The surface that the binder covers is made of several strands and their neighboring loops on the target, a phage P2 GpU family protein from Francisella philomiragia. The binder is a helical minibinder of 93 residues. All structures and outcomes here are computed predictions, and real binding may differ.

Target sequence: MITIGEINFNLKKQYITSMGRKTTINYAELKKLNNKSTIQYTGESADVLTINCETTSKNNDINKLRETAKSAKPQLVQDASGIVGEFVILSVNEKFQYINQQGARVVQFDLELKKYER

Starting binder: SPSPATKARWLAALEAFAEVIAAEDFTPRERALADRTIEVAREFILNVGGTPDDFLGYHRENVEPEFRDPDNEDLNEFSDLLSLRPVMLMRAQ

Predicted complex (target, then binder):
């Protein structure tokens, strides 16, 4: 289970189909006099967290996530192991699928978050 | 009607999802709903057939009459999500 701010991702409302975290360590490549290369640490980029989900079109959590993203405020992200960190929501991408004539719809939504360092 | 190979892939995907569901700590009512949905999806794949989208009607006829509760919106939302998950699993194969 993942929690983003006040929104809990649980199997009764959303199904997380995939999740990824990217940590980037920046190095510059420098040429030595012996024609070999070396690398030098130049810093770290903020981690990027991606989350892919499926839910129903009636799920109000999507609207809450969109409004939270627009607030530009860092959100506490937690998982089963504890605090993952503070992240700003960069995007909420929604894909609507109309399954049948009965009006039931699948919403696939993708979140991109970036680690917030004070 | 789907081929035997397609049915096998659908069933394998459904059983993998059933294992995820079995590990959850649901209330007795939520457990009954989830278990019934898995059972009905298995019957659909093995004995009824049709397109993945046809499962939505099958779930409506065979699960929802027992579980739909106007006083329990959380259970109804869970039922809606459960009705869609087998459709999406089958379509992904």

At the start, the binder's helix 4 lies against target Lys12 through Tyr15, Glu54, Thr55 and Val106. Helices 1 and 2 and the loop between them meet target Leu11, Lys12 and Tyr15. Each mutant is made from, and compared with, the best design so far, called the working design.

## Mutant 1: positions 77 and 87

Changing Glu77 to Lys and Val87 to Glu loosens the binder's predicted hold on the target. Both sit on helix 4, where Glu77 grazes target Lys12 and Lys13 and Val87 has no lasting contact. The mutant cannot be placed reliably. A new lysine beside those lysines may be repelled, but the mutations are not tested separately.

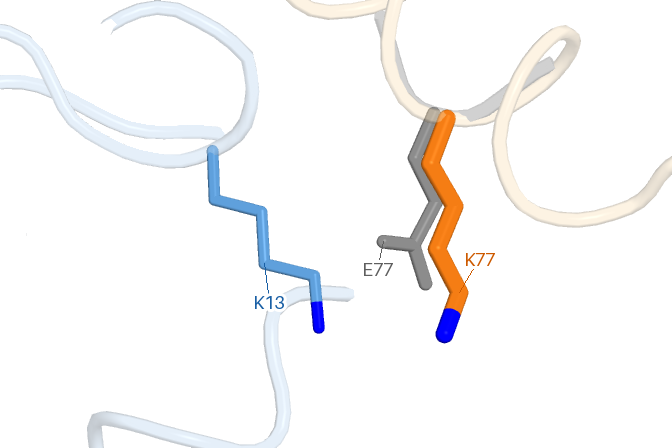
Glu77 to Lys near target Lys13, overlaid on the earlier pose, with the old side chain gray, the new one orange and target residues blue. Only one of the repeated predictions is pictured each time, with dashes for its possible hydrogen bonds; only those that persist from model to model count as bonds in the text.

## Mutant 2: positions 53, 77 and 78

Carrying Asp53 to Leu, Glu77 to Val and Phe78 to Asp, the modelled complex appears less stable than with the working design. Its pose is uncertain. Asp53, on helix 3, has no regular contact to lose, whereas Phe78 on helix 4 rests against target Lys12. Replacing that ring with a small charged group is one plausible cost.

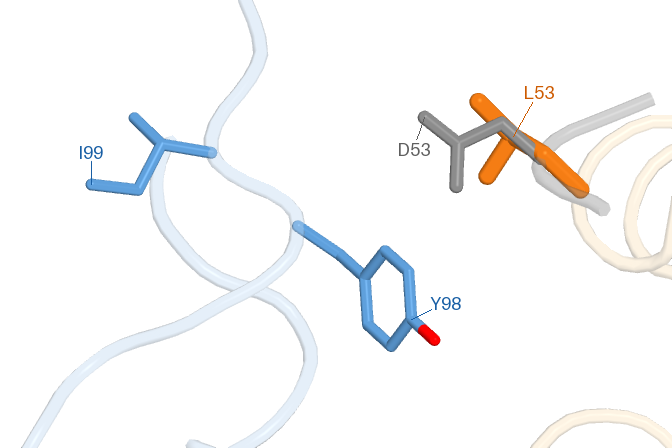
Asp53 to Leu, with target Tyr98 and Ile99.

## Mutant 3: positions 30 and 56

Against the working design, the mutant with Glu30 to Trp and Leu56 to Asn loses on predicted affinity. No dependable pose emerges. Glu30, on helix 2, forms a salt bridge with target Lys12 that tryptophan cannot make. Binder Leu56, on helix 3, has no consistent target contact, so any effect there may be indirect.

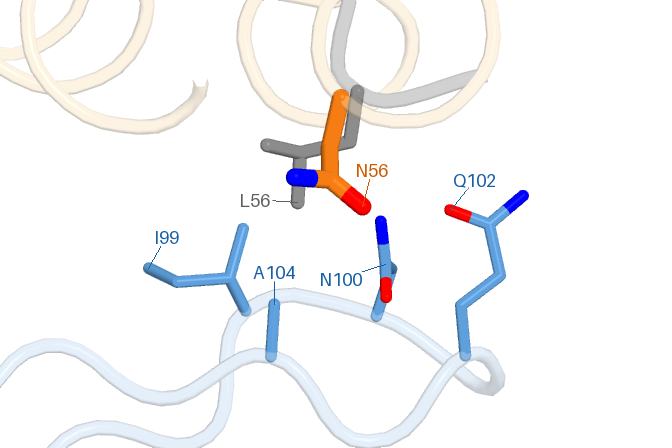
Leu56 to Asn, overlaid on the earlier pose, with target Ile99, Asn100, Gln102 and Ala104.

## Mutant 4: position 81

With Leu81 to Gln in place, the binder is predicted to outperform the working design. This helix 4 leucine lies against target Lys13, Gln14 and Thr55. Glutamine packs against Lys13, Thr55 and Thr56, and adds hydrogen bonds to Thr55 and the Lys13 backbone. Binder Phe17 and Phe78 also come to rest on target Leu11.

An amide can donate and accept hydrogen bonds, which likely suits this polar patch better than hydrocarbon does. Gln81 is carried forward.

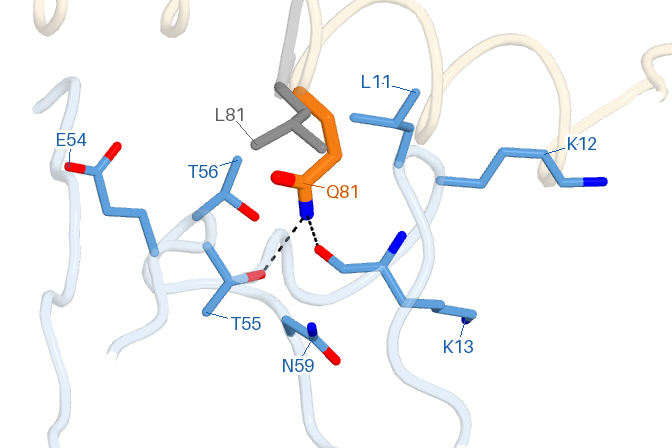
Leu81 to Gln, with target Lys13, Thr55 and Thr56 among the surrounding residues.

## Mutant 5: positions 53, 80 and 81

With Asp53 to Leu, Asp80 to Asn and Gln81 to Leu, binding is expected to decrease relative to the working design. Asp53 now touches target Ile99, and Asp80 on helix 4 brushes Thr56. The mutant has no trustworthy pose, but losing the hydrogen bonds of Gln81 probably contributes.

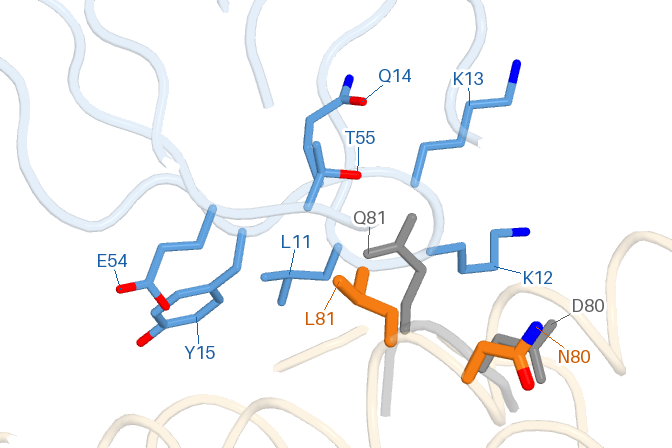
Gln81 to Leu and Asp80 to Asn, with target Lys13, Gln14 and Thr55.

## Mutant 6: positions 20 and 81

With Val20 to Asp and Gln81 to Leu, the predicted association seems to deteriorate. On helix 1, position 20 trades packing against target Leu11 for a hydrogen bond to Tyr15, and binder Phe17 leaves Leu11. Leu81 resumes its original contacts without hydrogen bonds, which fits a preference for glutamine, though Asp20 may share the cost.

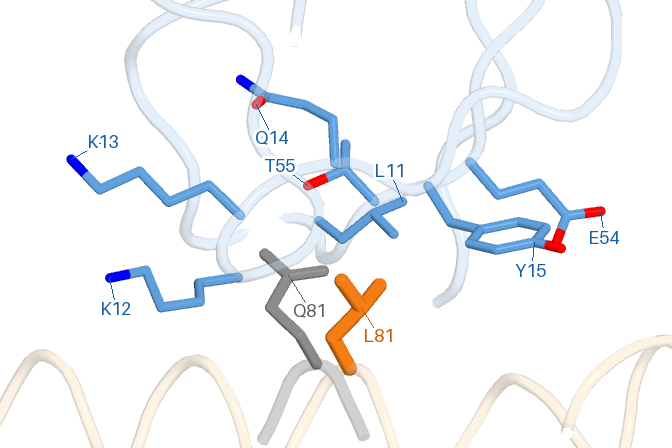
Gln81 to Leu, with target Lys13, Gln14 and Thr55.

## Mutant 7: position 24

Changing Glu24 to Trp leaves the predicted hold far looser than that of the working design. Glu24, in the loop after helix 1, lies against target Leu11, and the mutant finds no convincing pose. A leucine neighbor might seem to invite an aromatic ring, but tryptophan may be too bulky here or may disturb the loop.

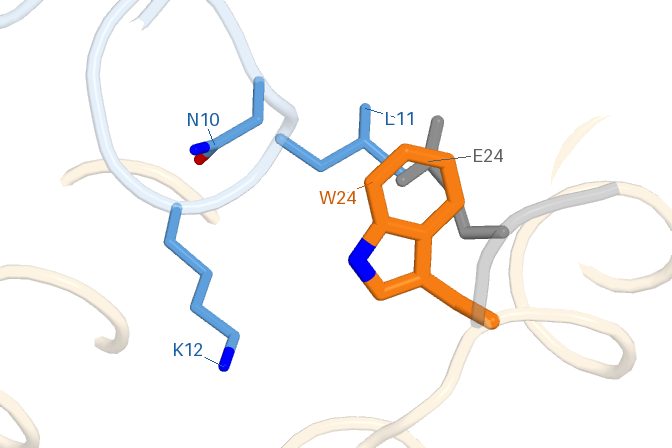
Glu24 to Trp, with target Asn10, Leu11 and Lys12.

## Mutant 8: position 84

Carrying Leu84 to Tyr, the modelled complex appears more stable than with the working design. On helix 4, the leucine contacts target Thr56, Ile99 and Val106. Tyrosine keeps Thr56 and Val106 and exchanges Ile99 for Tyr98 and Arg105, whose flat groups plausibly suit a ring.

The pose also shifts. Binder Phe26 settles against target Lys12, and Glu77 packs against Lys58 and hydrogen bonds to its backbone. Phe17 and Phe78 leave target Leu11, and Gln81 loses its bond to the Lys13 backbone. Tyr84 is kept.

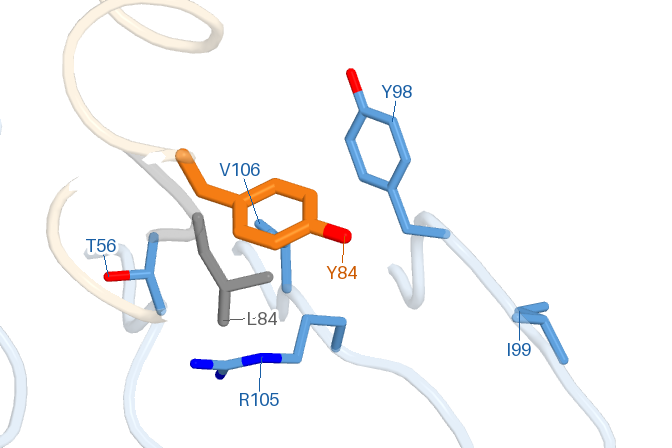
Leu84 to Tyr, with target Thr56, Tyr98, Ile99, Arg105 and Val106.

## Mutant 9: positions 84 and 88

Against the working design, the mutant with Tyr84 to Leu and Met88 to Arg loses heavily on predicted affinity. Its placement is unresolved. Besides removing the ring, it replaces a helix 4 methionine that nestles against target Glu54, Val106 and Gln108. Arginine might pair with Glu54, but its charge may sit poorly beside Val106. Either mutation could be responsible.

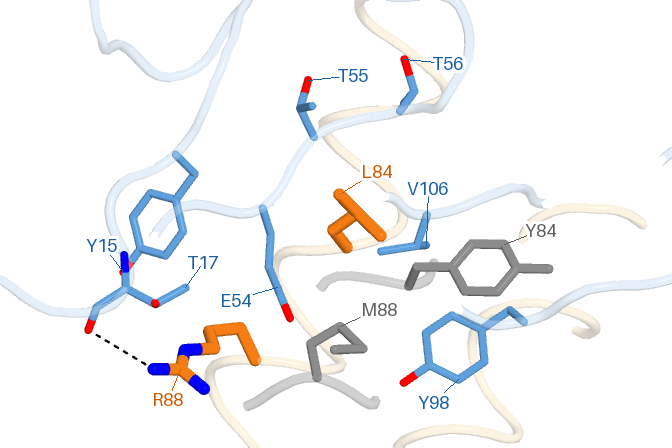
Met88 to Arg and Tyr84 to Leu, with target Glu54, Thr56, Tyr98 and Val106.

## Mutant 10: positions 20 and 86

With Val20 to Lys and Pro86 to Ile in place, the binder is predicted to outperform the working design. Neither new side chain holds a target contact. Position 20 gives up target Leu11, which binder Phe17 and Ile21 now cover, and Arg85 loses a hydrogen bond to target Tyr15.

The contacts do not clearly explain the gain. Proline disrupts helical hydrogen bonding, so its removal may steady helix 4. Both mutations are carried forward.

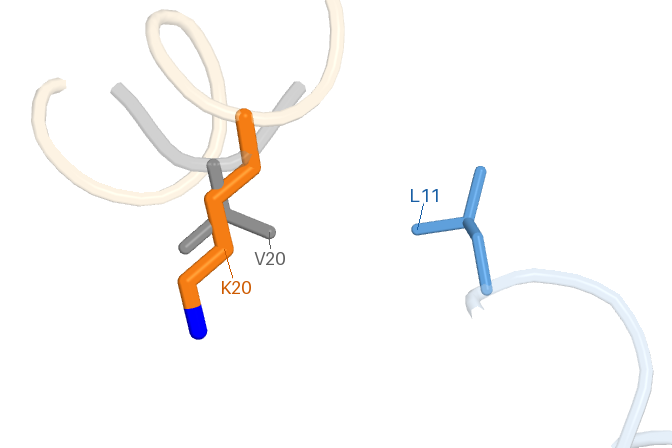
Val20 to Lys, with target Leu11.

## Mutant 11: position 80

With Asp80 to Gln, binding is expected to stay about level with the working design. Both side chains only skim target Arg105, so the negative charge seems to add little. Asp80 stays.

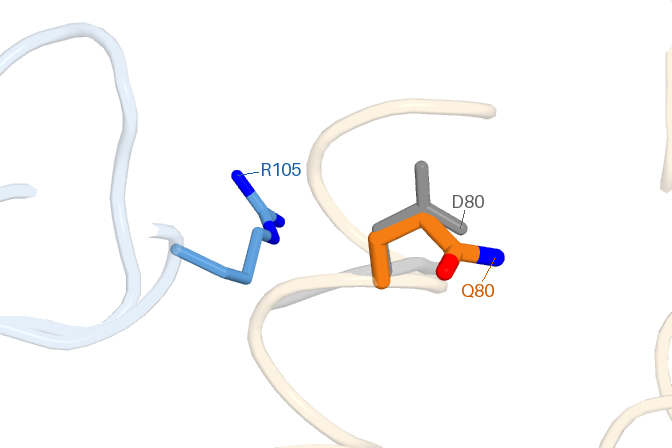
Asp80 to Gln, with target Arg105.

## Mutant 12: positions 78, 85 and 92

With Phe78 to Leu, Arg85 to Gln and Ala92 to Arg, all on helix 4, the predicted association seems to improve. Leu78 retains the packing against target Lys12. Gln85 lies against Tyr15, as the arginine does, but also contacts Thr56 and hydrogen bonds to it and to the Leu11 backbone. Arg92 reaches what alanine cannot, resting on target Thr17 and forming a salt bridge with Glu54.

Elsewhere, binder Lys20 hydrogen bonds to the target's Ile16 backbone, while Glu24 meets Asn10 and bonds to the Leu11 backbone. Glu77 leaves target Lys58, and Gln81 loses a backbone hydrogen bond with Thr56. The new polar pairings probably outweigh these losses, though no mutation can be credited alone. All three are kept.

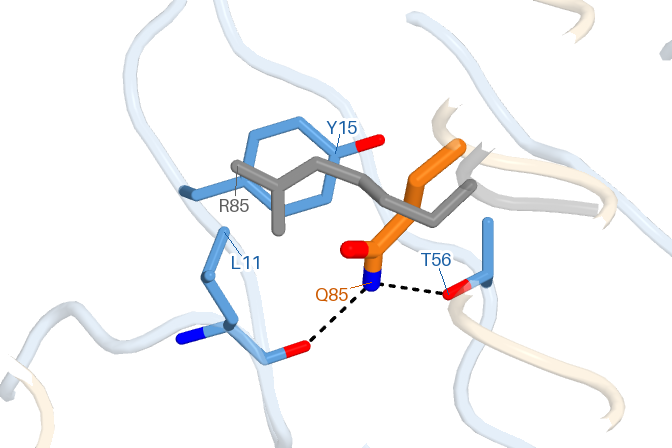
Arg85 to Gln, with target Leu11, Tyr15 and Thr56.

## Mutant 13: positions 21, 24 and 30

Changing Ile21 to Leu, Glu24 to Arg and Glu30 to Arg leaves the predicted hold much looser, with no credible pose. Ile21 on helix 1 and Glu24 both contact target Leu11, and Glu30 pairs with Lys12. Turning both acids into bases removes that salt bridge and probably brings repulsion from the lysine.

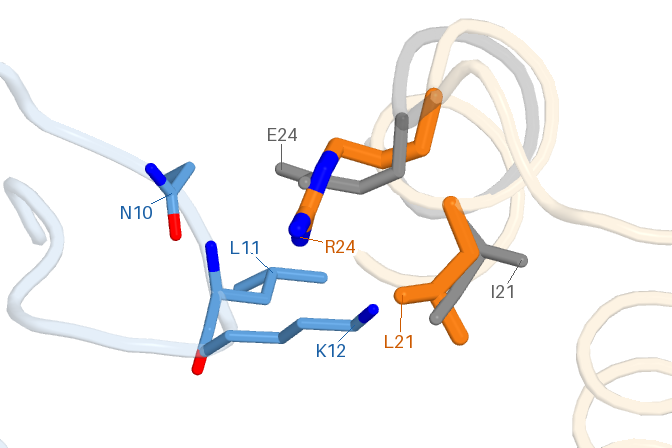
Glu24 to Arg and Ile21 to Leu, overlaid on the earlier pose, with target Asn10, Leu11 and Lys12.

## Mutant 14: positions 77 and 85

Carrying Glu77 to His and Gln85 to Met, the modelled complex appears less stable than with the working design. Glu77 by now forms a salt bridge with target Arg105. Histidine instead lies against Ser57 and Lys58, bonding to the Lys58 backbone. Met85 packs against target Leu11 and Tyr15 without glutamine's hydrogen bonds.

Binder Lys20 and Glu24 lose their backbone partners too. Gln81 and Tyr84 gain contacts with target Thr56, but these apparently do not compensate.

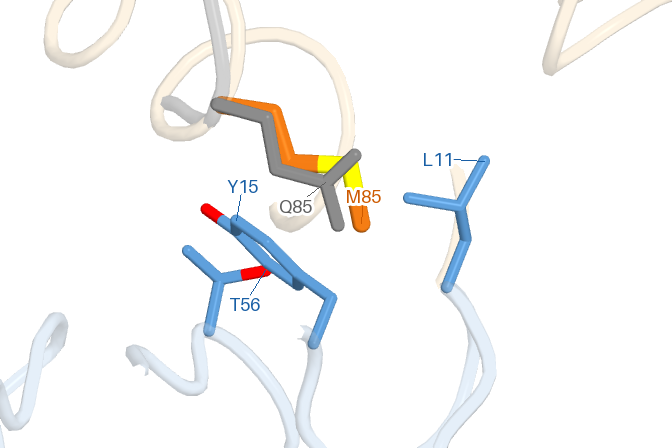
Gln85 to Met, with target Leu11, Tyr15 and Thr56.

## Mutant 15: position 84

Against the working design, the Tyr84 to Phe mutant roughly ties on predicted affinity. Either ring lies against target Tyr98, Arg105 and Val106, suggesting that the hydroxyl is dispensable. Tyr84 stays.

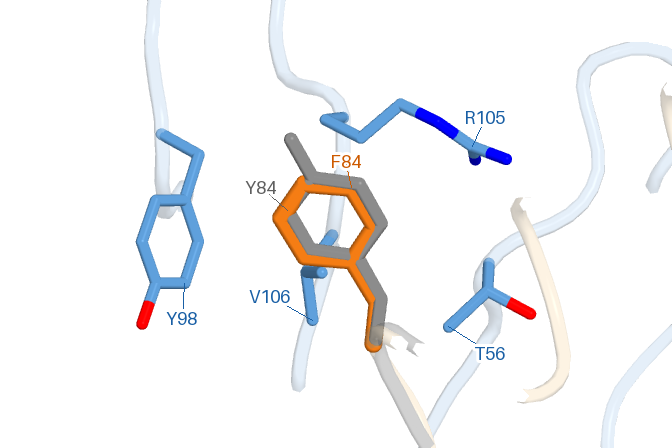
Tyr84 to Phe, with target Thr56, Tyr98, Arg105 and Val106.

## Mutant 16: positions 77 and 84

With Glu77 to Asp and Tyr84 to Leu in place, the binder is predicted to fall far below the working design. The shorter Asp77 loses the salt bridge to target Arg105. Leu84 touches Thr56 and Val106 but misses Tyr98 and Arg105. Binder Lys20 and Glu24 also lose target Ile16 and Asn10, respectively. Both mutations withdraw from Arg105, so the cost may be shared.

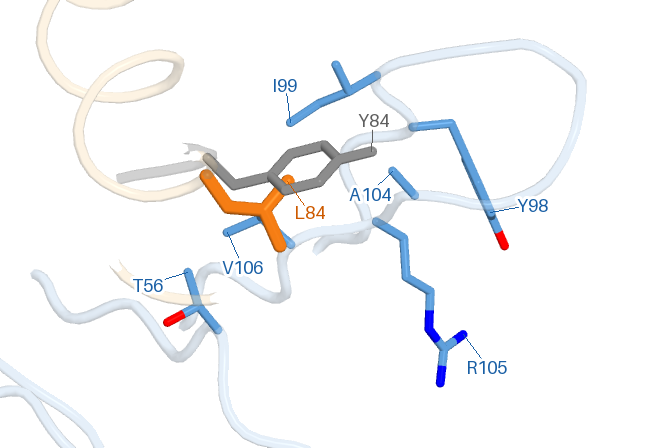
Tyr84 to Leu, with target Thr56, Tyr98, Arg105 and Val106.

## What this target wants

The best design is mutant 12, which carries Lys20, Leu78, Gln81, Tyr84, Gln85, Ile86 and Arg92. It is predicted to bind far better than the starting binder, and its interface is modelled with confidence.

Final binder: SPSPATKARWLAALEAFAEKIAAEDFTPRERALADRTIEVAREFILNVGGTPDDFLGYHRENVEPEFRDPDNEDLNELSDQLSYQIVMLMRRQ

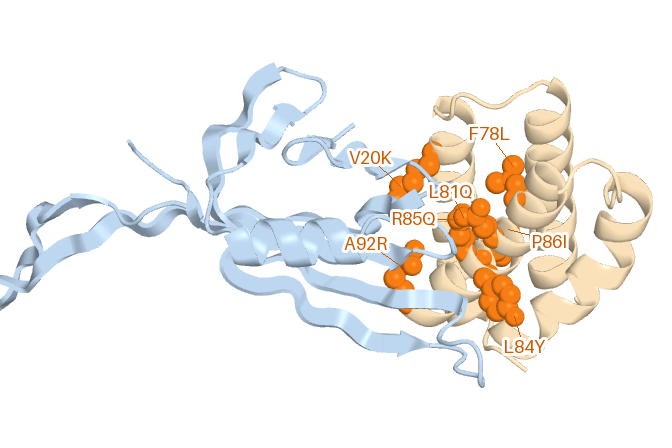
The final complex, with the target pale blue, the binder pale orange and side chains that differ from the start as orange spheres.

The predictions favor an interface carried by helix 4. The clearest preferences are glutamine at binder position 81, which finally hydrogen bonds to target Thr56 and the Leu11 and Lys12 backbone, and an aromatic ring at 84, against Tyr98, Arg105 and Val106. Support for Gln85 beside Thr56, Met88 against Val106, and Glu77 and Arg92 pairing with target Arg105 and Glu54 comes only from combined mutations.

Around target Leu11 and Lys12, the favored design places hydrophobic side chains at binder positions 17, 21, 26 and 78, and glutamates at 24 and 30. Position 80 tolerates aspartate or glutamine. The predictions argue against leucine at 81 or 84 and tryptophan at 24 and, less directly, against positive charge facing target Lys12 or proline within helix 4.